Reading a minibinder interface one side chain at a time

A leucine sat in the middle of the site, projecting from a target helix with a glutamate to one side and an asparagine to the other. It belonged to a putative transcriptional regulator from Halobacteroidaceae, and a 73-residue minibinder lay against it. The structures here were all modelled, so please take every effect on binding as a prediction, not a measurement.

The target had this sequence: MKEKIEDTVPLLKALADERRLQIINLLSCGKMCVCDLTDNLEISQPNMSHHLKVLKNAGLIKATKRGKWVDYELDNERIKELQKNLDFMVTKQPHQPDLEKSNC

Our first parent, the starting binder, had this one: SPAREALKILAAAVFLFVIFAVYEPEYYREGLKKAKTMLKILKENGGPEVLIKLFEINIKKLERLIKEQEANQ

Backbone model:
């Protein structure tokens, strides 16, 4: 259980990329194939395939076969698990609880 | 820069919570609060326009979901 906390940092680094966050945002609306994703982001299919591989290897998305097509979607169970890990990490770092208060 | 990378990592962590919140109605309001806070931070620290737009989109989505939730109660 606790050993997965160290895996969370590499996953956040994989997400600290504008294009990968755009992919996650698009997939939050439903399953999409590579061509749908490339049309929305105006990037090449090889570049899209690279980003999808990074996200899949990080466990954030999964591929589902639909006939001859491959659809990608968010792995909701994995995202819930990561969110629980992130909440634990944040609550143990008291540096950030008063960000809005320091603006005053 | 280290500060800009830290900003992107923070935004990614908050974005994961926001995406989670879209799937869990009991978390709509918390997700909205976190998204608005992160949007303010991004604007005040010169965050990337792509990230600003992503949070603006999801703020509108959460506001619509909250209105729909309240209308069904």
């Amino acid at each position: 259980m606790k050993e997965k906390i160290e895996d969370t940092v590499p996953l956040l680094k994989a997400l600290a990329d504008e294009r990968r966050l755009q992919i996650i945002n698009l997939l939050s609306c439903g399953k999409m194939c590579v061509c749908d994703l490339t049309d929305n982001l105006e990037i090449s299919q090889p570049n899209m395939s690279h980003h999808l591989k990074v996200l899949k290897n990080a466990g954030l998305i999964k591929a589902t076969k639909r006939g001859k097509w491959v659809d990608y979607e968010l792995d909701n169970e994995r995202i819930k698990e990561l969110q629980k890990n992130l909440d634990f990490m944040v609550t143990k770092q008291p540096h950030q609880p008063d960000l809005e208060k320091s603006n005053c | 820069s280290p500060a800009r990378e830290a900003l992107k990592i923070l935004a990614a962590a908050v974005f994961l919570f926001v995406i989670f919140a879209v799937y869990e109605p009991e978390y709509y309001r918390e997700g909205l609060k976190k998204a608005k806070t992160m949007l303010k931070i991004l604007k005040e620290n010169g965050g990337p326009e792509v990230l600003i737009k992503l949070f603006e989109i999801n703020i509108k989505k959460l506001e619509r979901l909250i209105k729909e939730q309240e209308a069904n109660q």

Binder helix 1 ran across the target's L15, L21 and L86, while helix 3 followed its E18, Q22 and N25. Substitutions were always in the binder, and each variant was compared with its parent, the best design up to that point.

Let's begin with V50R+L54F, which was predicted to perform far worse than the parent. On helix 3, V50 had rested against the target's E18 and Q22, and L54 against its L21, Q22 and N25. No reliable bound arrangement emerged afterwards. The larger side chains may have crowded this face, though either could have been responsible.

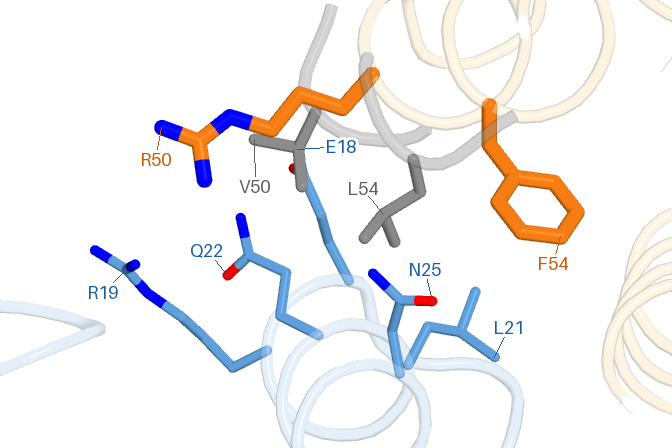
V50R+L54F near target E18, L21, Q22 and N25, with old side chains in gray, new ones in orange and target residues in blue. Dashes in these pictures mark polar contacts in a single prediction; a bond that most other predictions lack is treated as absent in the text.

With A12S, the binder's modelled grip worsened. This helix 1 alanine had nestled against target L15 and L21. Serine kept those contacts and added a hydrogen bond to the L15 backbone, which perhaps failed to repay the cost of burying a hydroxyl among leucines.

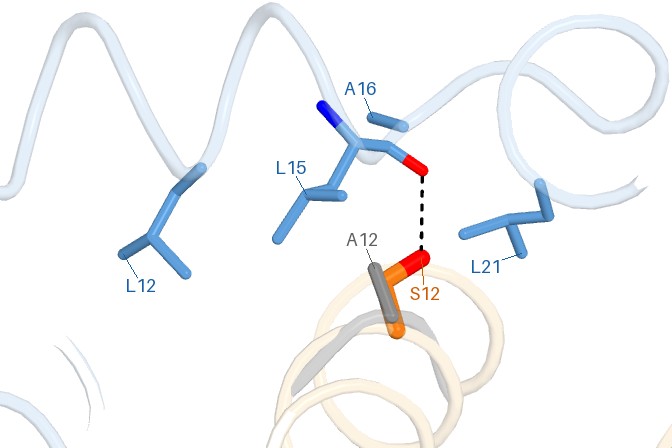
A12S among target L12, L15, A16 and L21.

What L10I+F20I did to predicted binding was weaken it greatly. On helix 1, L10 had made no lasting contact, whereas F20 had lain along target K80 and Q83. The variant could not be placed with confidence. Losing the broad ring seemed the likelier cause, but it was not tested alone.

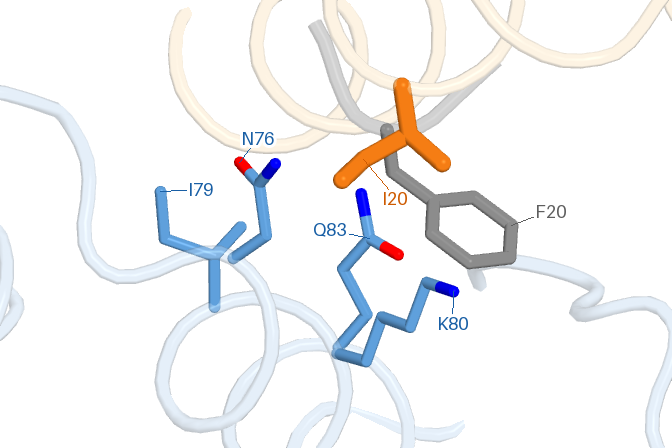
F20I beside target I79, K80 and Q83.

The computed outcome for A12F+A13F was a large loss. Binder A12 had faced target L15 and L21, and A13 had faced target L86. With rings replacing both methyl groups, no convincing complex formed, probably because helix 1 could no longer lie close to the target.

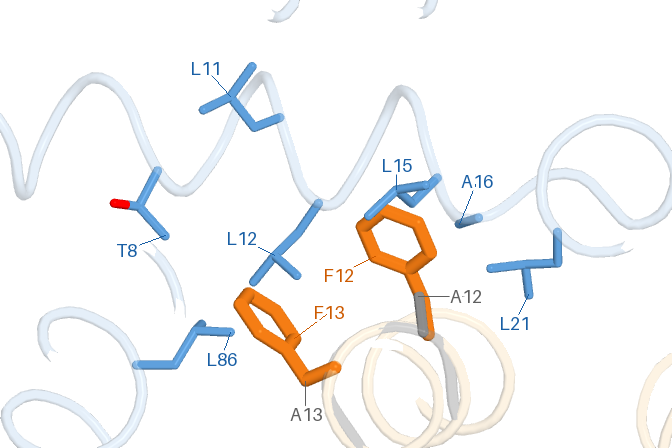
A12F+A13F laid onto the earlier design's pose, near target L15, L21 and L86.

Given F17Q, the binder was expected to bind more strongly, and this variant became the parent. F17, on helix 1, had leaned on target Q83 and hydrogen-bonded to it through its own backbone. Glutamine lay against target F88 and M89 instead. A flexible, polar side chain may have suited this edge of the site better.

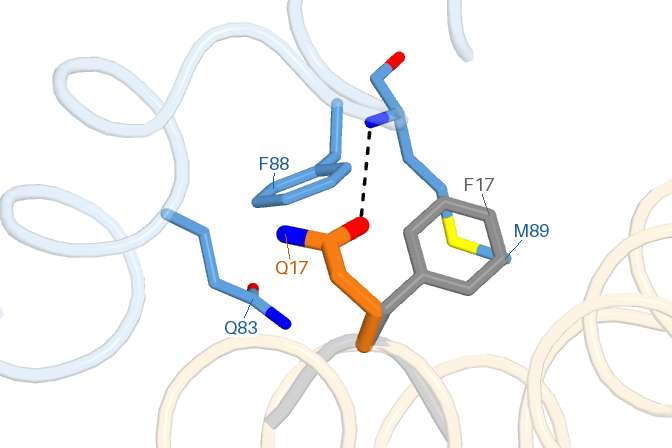
F17Q with target Q83, F88 and M89, the old binder laid onto the new pose.

The Y28S form was predicted to perform on a par with the parent, and was not kept. Neither residue at this helix 2 position engaged the target steadily. Contacts changed elsewhere, including loss of the salt bridge from binder K8 to target E18, with no evident net effect.

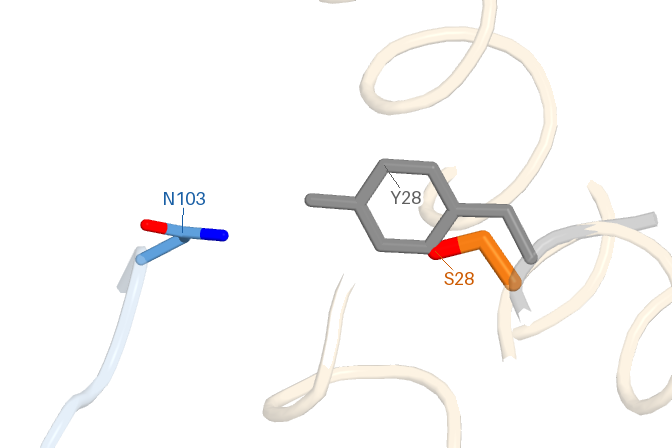
Y28S shown with target N103.

With K8G+Q17M, the modelled grip was far worse. Binder K8 had touched target A16 and paired with E18, while Q17 had met target F88 and M89. No dependable pose remained. Glycine may have loosened helix 1, and methionine removed a polar group, but their effects could not be separated.

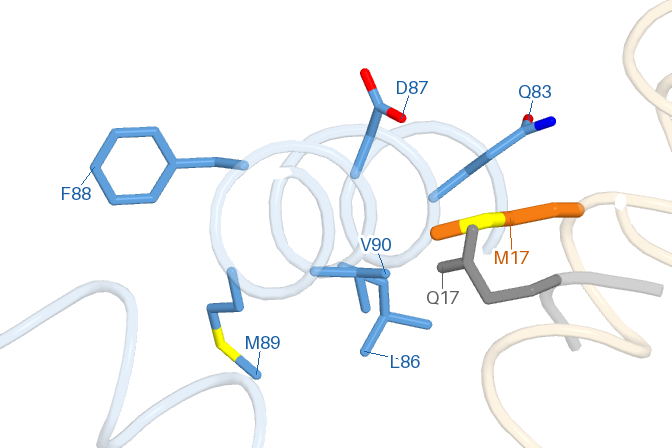
Q17M near target Q83, D87, F88 and M89.

A12Q sharply weakened predicted binding. Where alanine had fitted against target L15 and L21, glutamine left the binder without a credible docking position. This single substitution suggested that the spot could not accommodate a long, polar side chain.

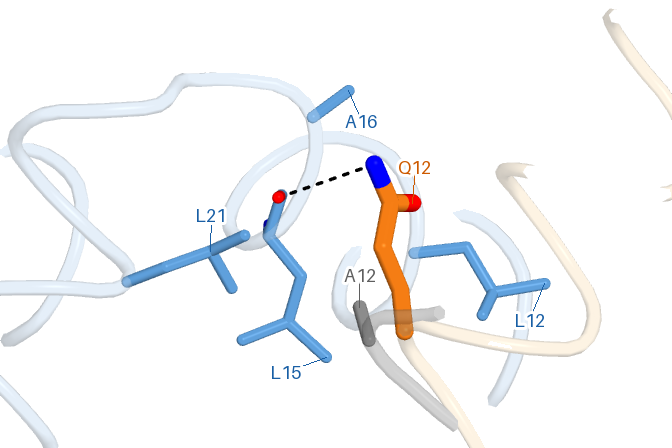
A12Q among target L12, L15, A16 and L21.

For E30D, the computed outcome was a wash, and the parent stayed. Shortening this helix 2 side chain preserved its charge, and neither version held a steady contact with the target.

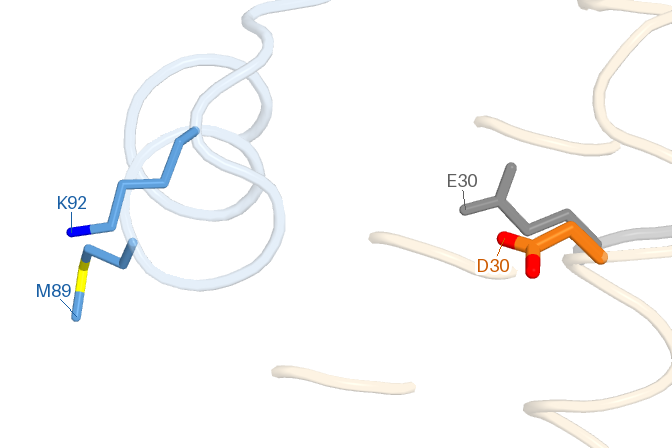
E30D shown with target M89 and K92.

Carrying A12H+Y27V, the binder was expected to bind far less strongly. Binder A12 had sat against target L15 and L21, while Y27 on helix 2 had only grazed target K92. The complex became uncertain. Crowding at position 12 would fit what we saw with glutamine, although Y27V may have contributed.

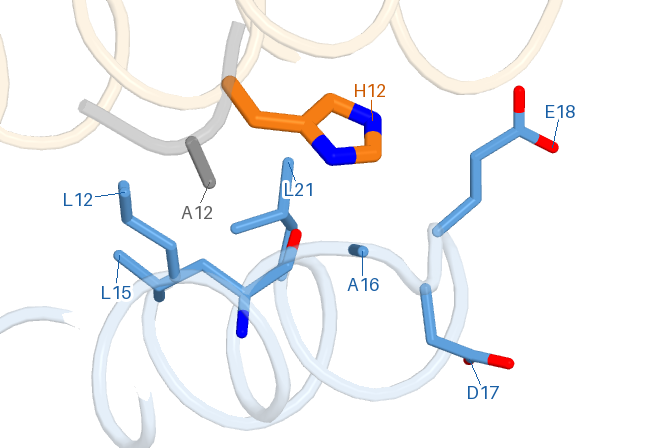
A12H near target L15, A16, E18 and L21.

The L51F form performed better in the prediction and became the parent. Leucine on helix 3 had contacted target E18 and L21, and phenylalanine extended that reach to the loop residues A16 and D17. Binder K8 lost its salt bridge, but broader coverage of the loop plausibly outweighed that.

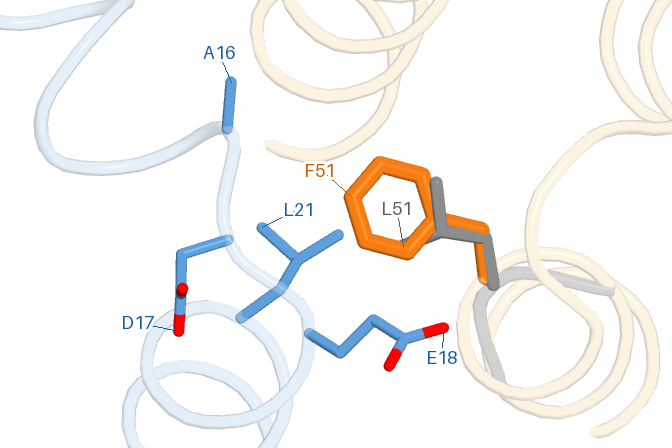
L51F beside target A16, D17, E18 and L21.

With Y23L+K61R, the modelled grip improved, and both substitutions were carried forward. Y23 on helix 1 had hydrogen-bonded to the backbone of target S28 and rested on D98, L99 and N103; leucine merely brushed the target's S28, L74 and N76. On helix 3, K61 had scarcely reached the target, whereas arginine hydrogen-bonded to both the backbone and side chain of S28. Those bonds offered a possible explanation, but neither substitution was tried alone.

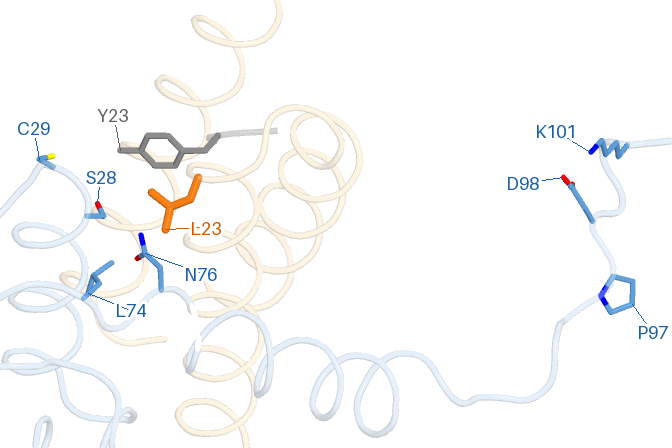
Y23L near target S28, L74, N76 and D98.

A13G left predicted binding much as it was, and was not adopted. Alanine on helix 1 had pressed against target L12 and L86. Glycine only skimmed them and the binder shifted, so the methyl group appeared dispensable.

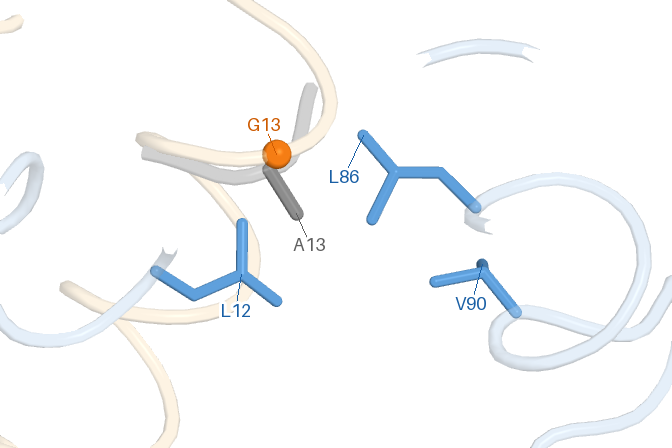
A13G with target L12, L86 and V90.

The computed result for E30M was neither gain nor loss, so glutamate stayed. Methionine removed a negative charge on helix 2 near target D87 but made no lasting contact of its own. Any repulsion there was presumably mild.

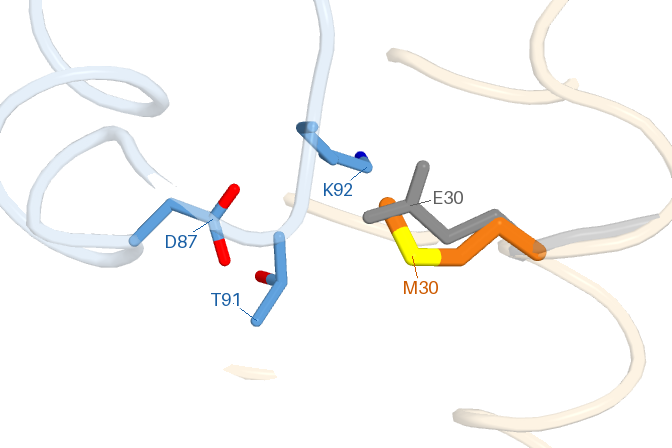
E30M with target D87, T91 and K92, the old binder laid onto the new pose.

After N58Y, the binder was expected to bind much less strongly. Asparagine on helix 3 had hydrogen-bonded to target N25. Tyrosine bonded to target S28 instead and the pose moved, parting binder F15 from N25 and binder I19 from S28. The short amide probably matched a spacing that the long ring could not.

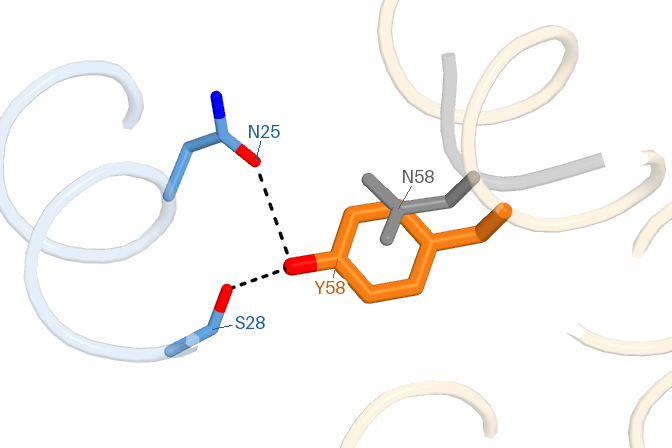
N58Y beside target N25 and S28.

The I9M+F51M form was predicted to match the parent, which was retained. On helix 1, M9 kept target L12 but let go of K13. On helix 3, M51 kept target L21 but gave up D17 and E18. The contacts did not explain why this cost so little.

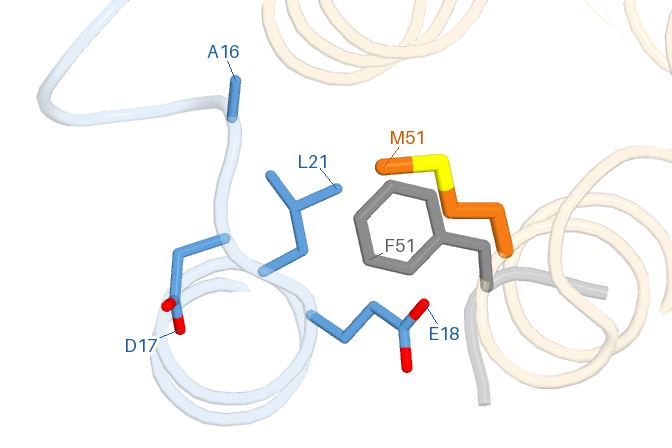
F51M beside target A16, D17, E18 and L21.

With L23E, the modelled grip was about the same, and leucine stayed. It had lightly touched target S28, L74 and N76, while glutamate, in a shifted pose, brushed only S28. This part of helix 1 seemed peripheral enough to accept a charge.

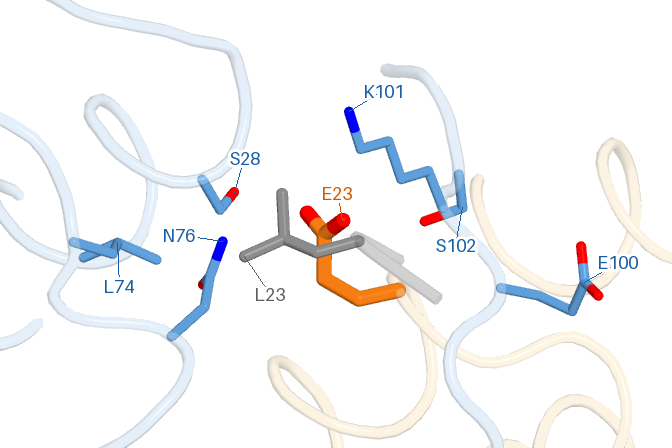
L23E near target S28, L74 and N76.

I57L left predicted binding essentially unchanged and was not taken up. Both isomers made only glancing contact from helix 3 to target N25, so their branching probably mattered little.

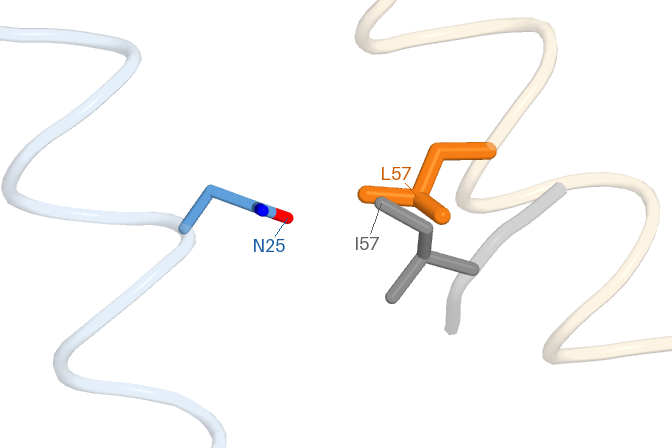
I57L shown with target N25.

The best design therefore carried F17Q+Y23L+L51F+K61R and was predicted to bind far better than the start. Its sequence was: SPAREALKILAAAVFLQVIFAVLEPEYYREGLKKAKTMLKILKENGGPEVFIKLFEINIKRLERLIKEQEANQ

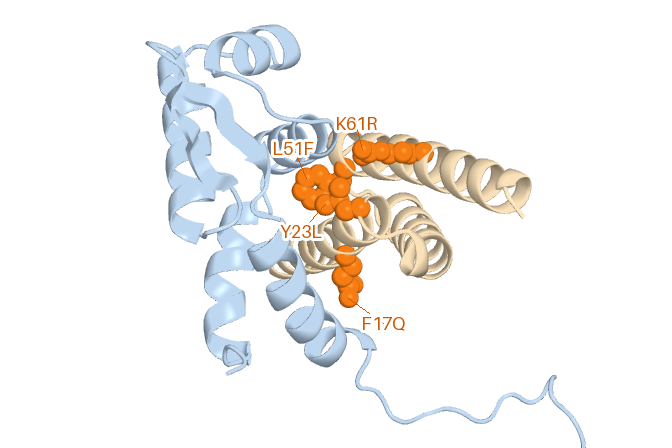
The whole final complex, with the target in pale blue, the binder in pale orange and side chains that differ from the start as orange spheres.

So what did this target want? The predictions favored a close-lying, mostly nonpolar helix 1. Alanine suited position 12, against target L15 and A16, and a small residue served at 13. Binder F15 covered target L21, I24 and N25, binder L16 reached target L15, L60, I79 and L86, and binder F20 lay along target I79, K80 and Q83. At 17, glutamine was preferred to phenylalanine, and in the final model it hydrogen-bonded to target D87.

On helix 3, the favored design kept aliphatic V50 and L54 and had phenylalanine at 51, though methionine was tolerated there alongside I9M. Binder N58 bonded to target N25, and R61, introduced together with L23, bonded to target S28. Binder positions 28, 30 and 57 accepted the substitutions tried. The predictions argued most clearly against bulk or polarity at 12 and tyrosine at 58. Less certainly, because the substitutions came in pairs, they also discouraged enlarging 50 and 54, placing glycine at 8 with methionine at 17, and removing the ring at 20.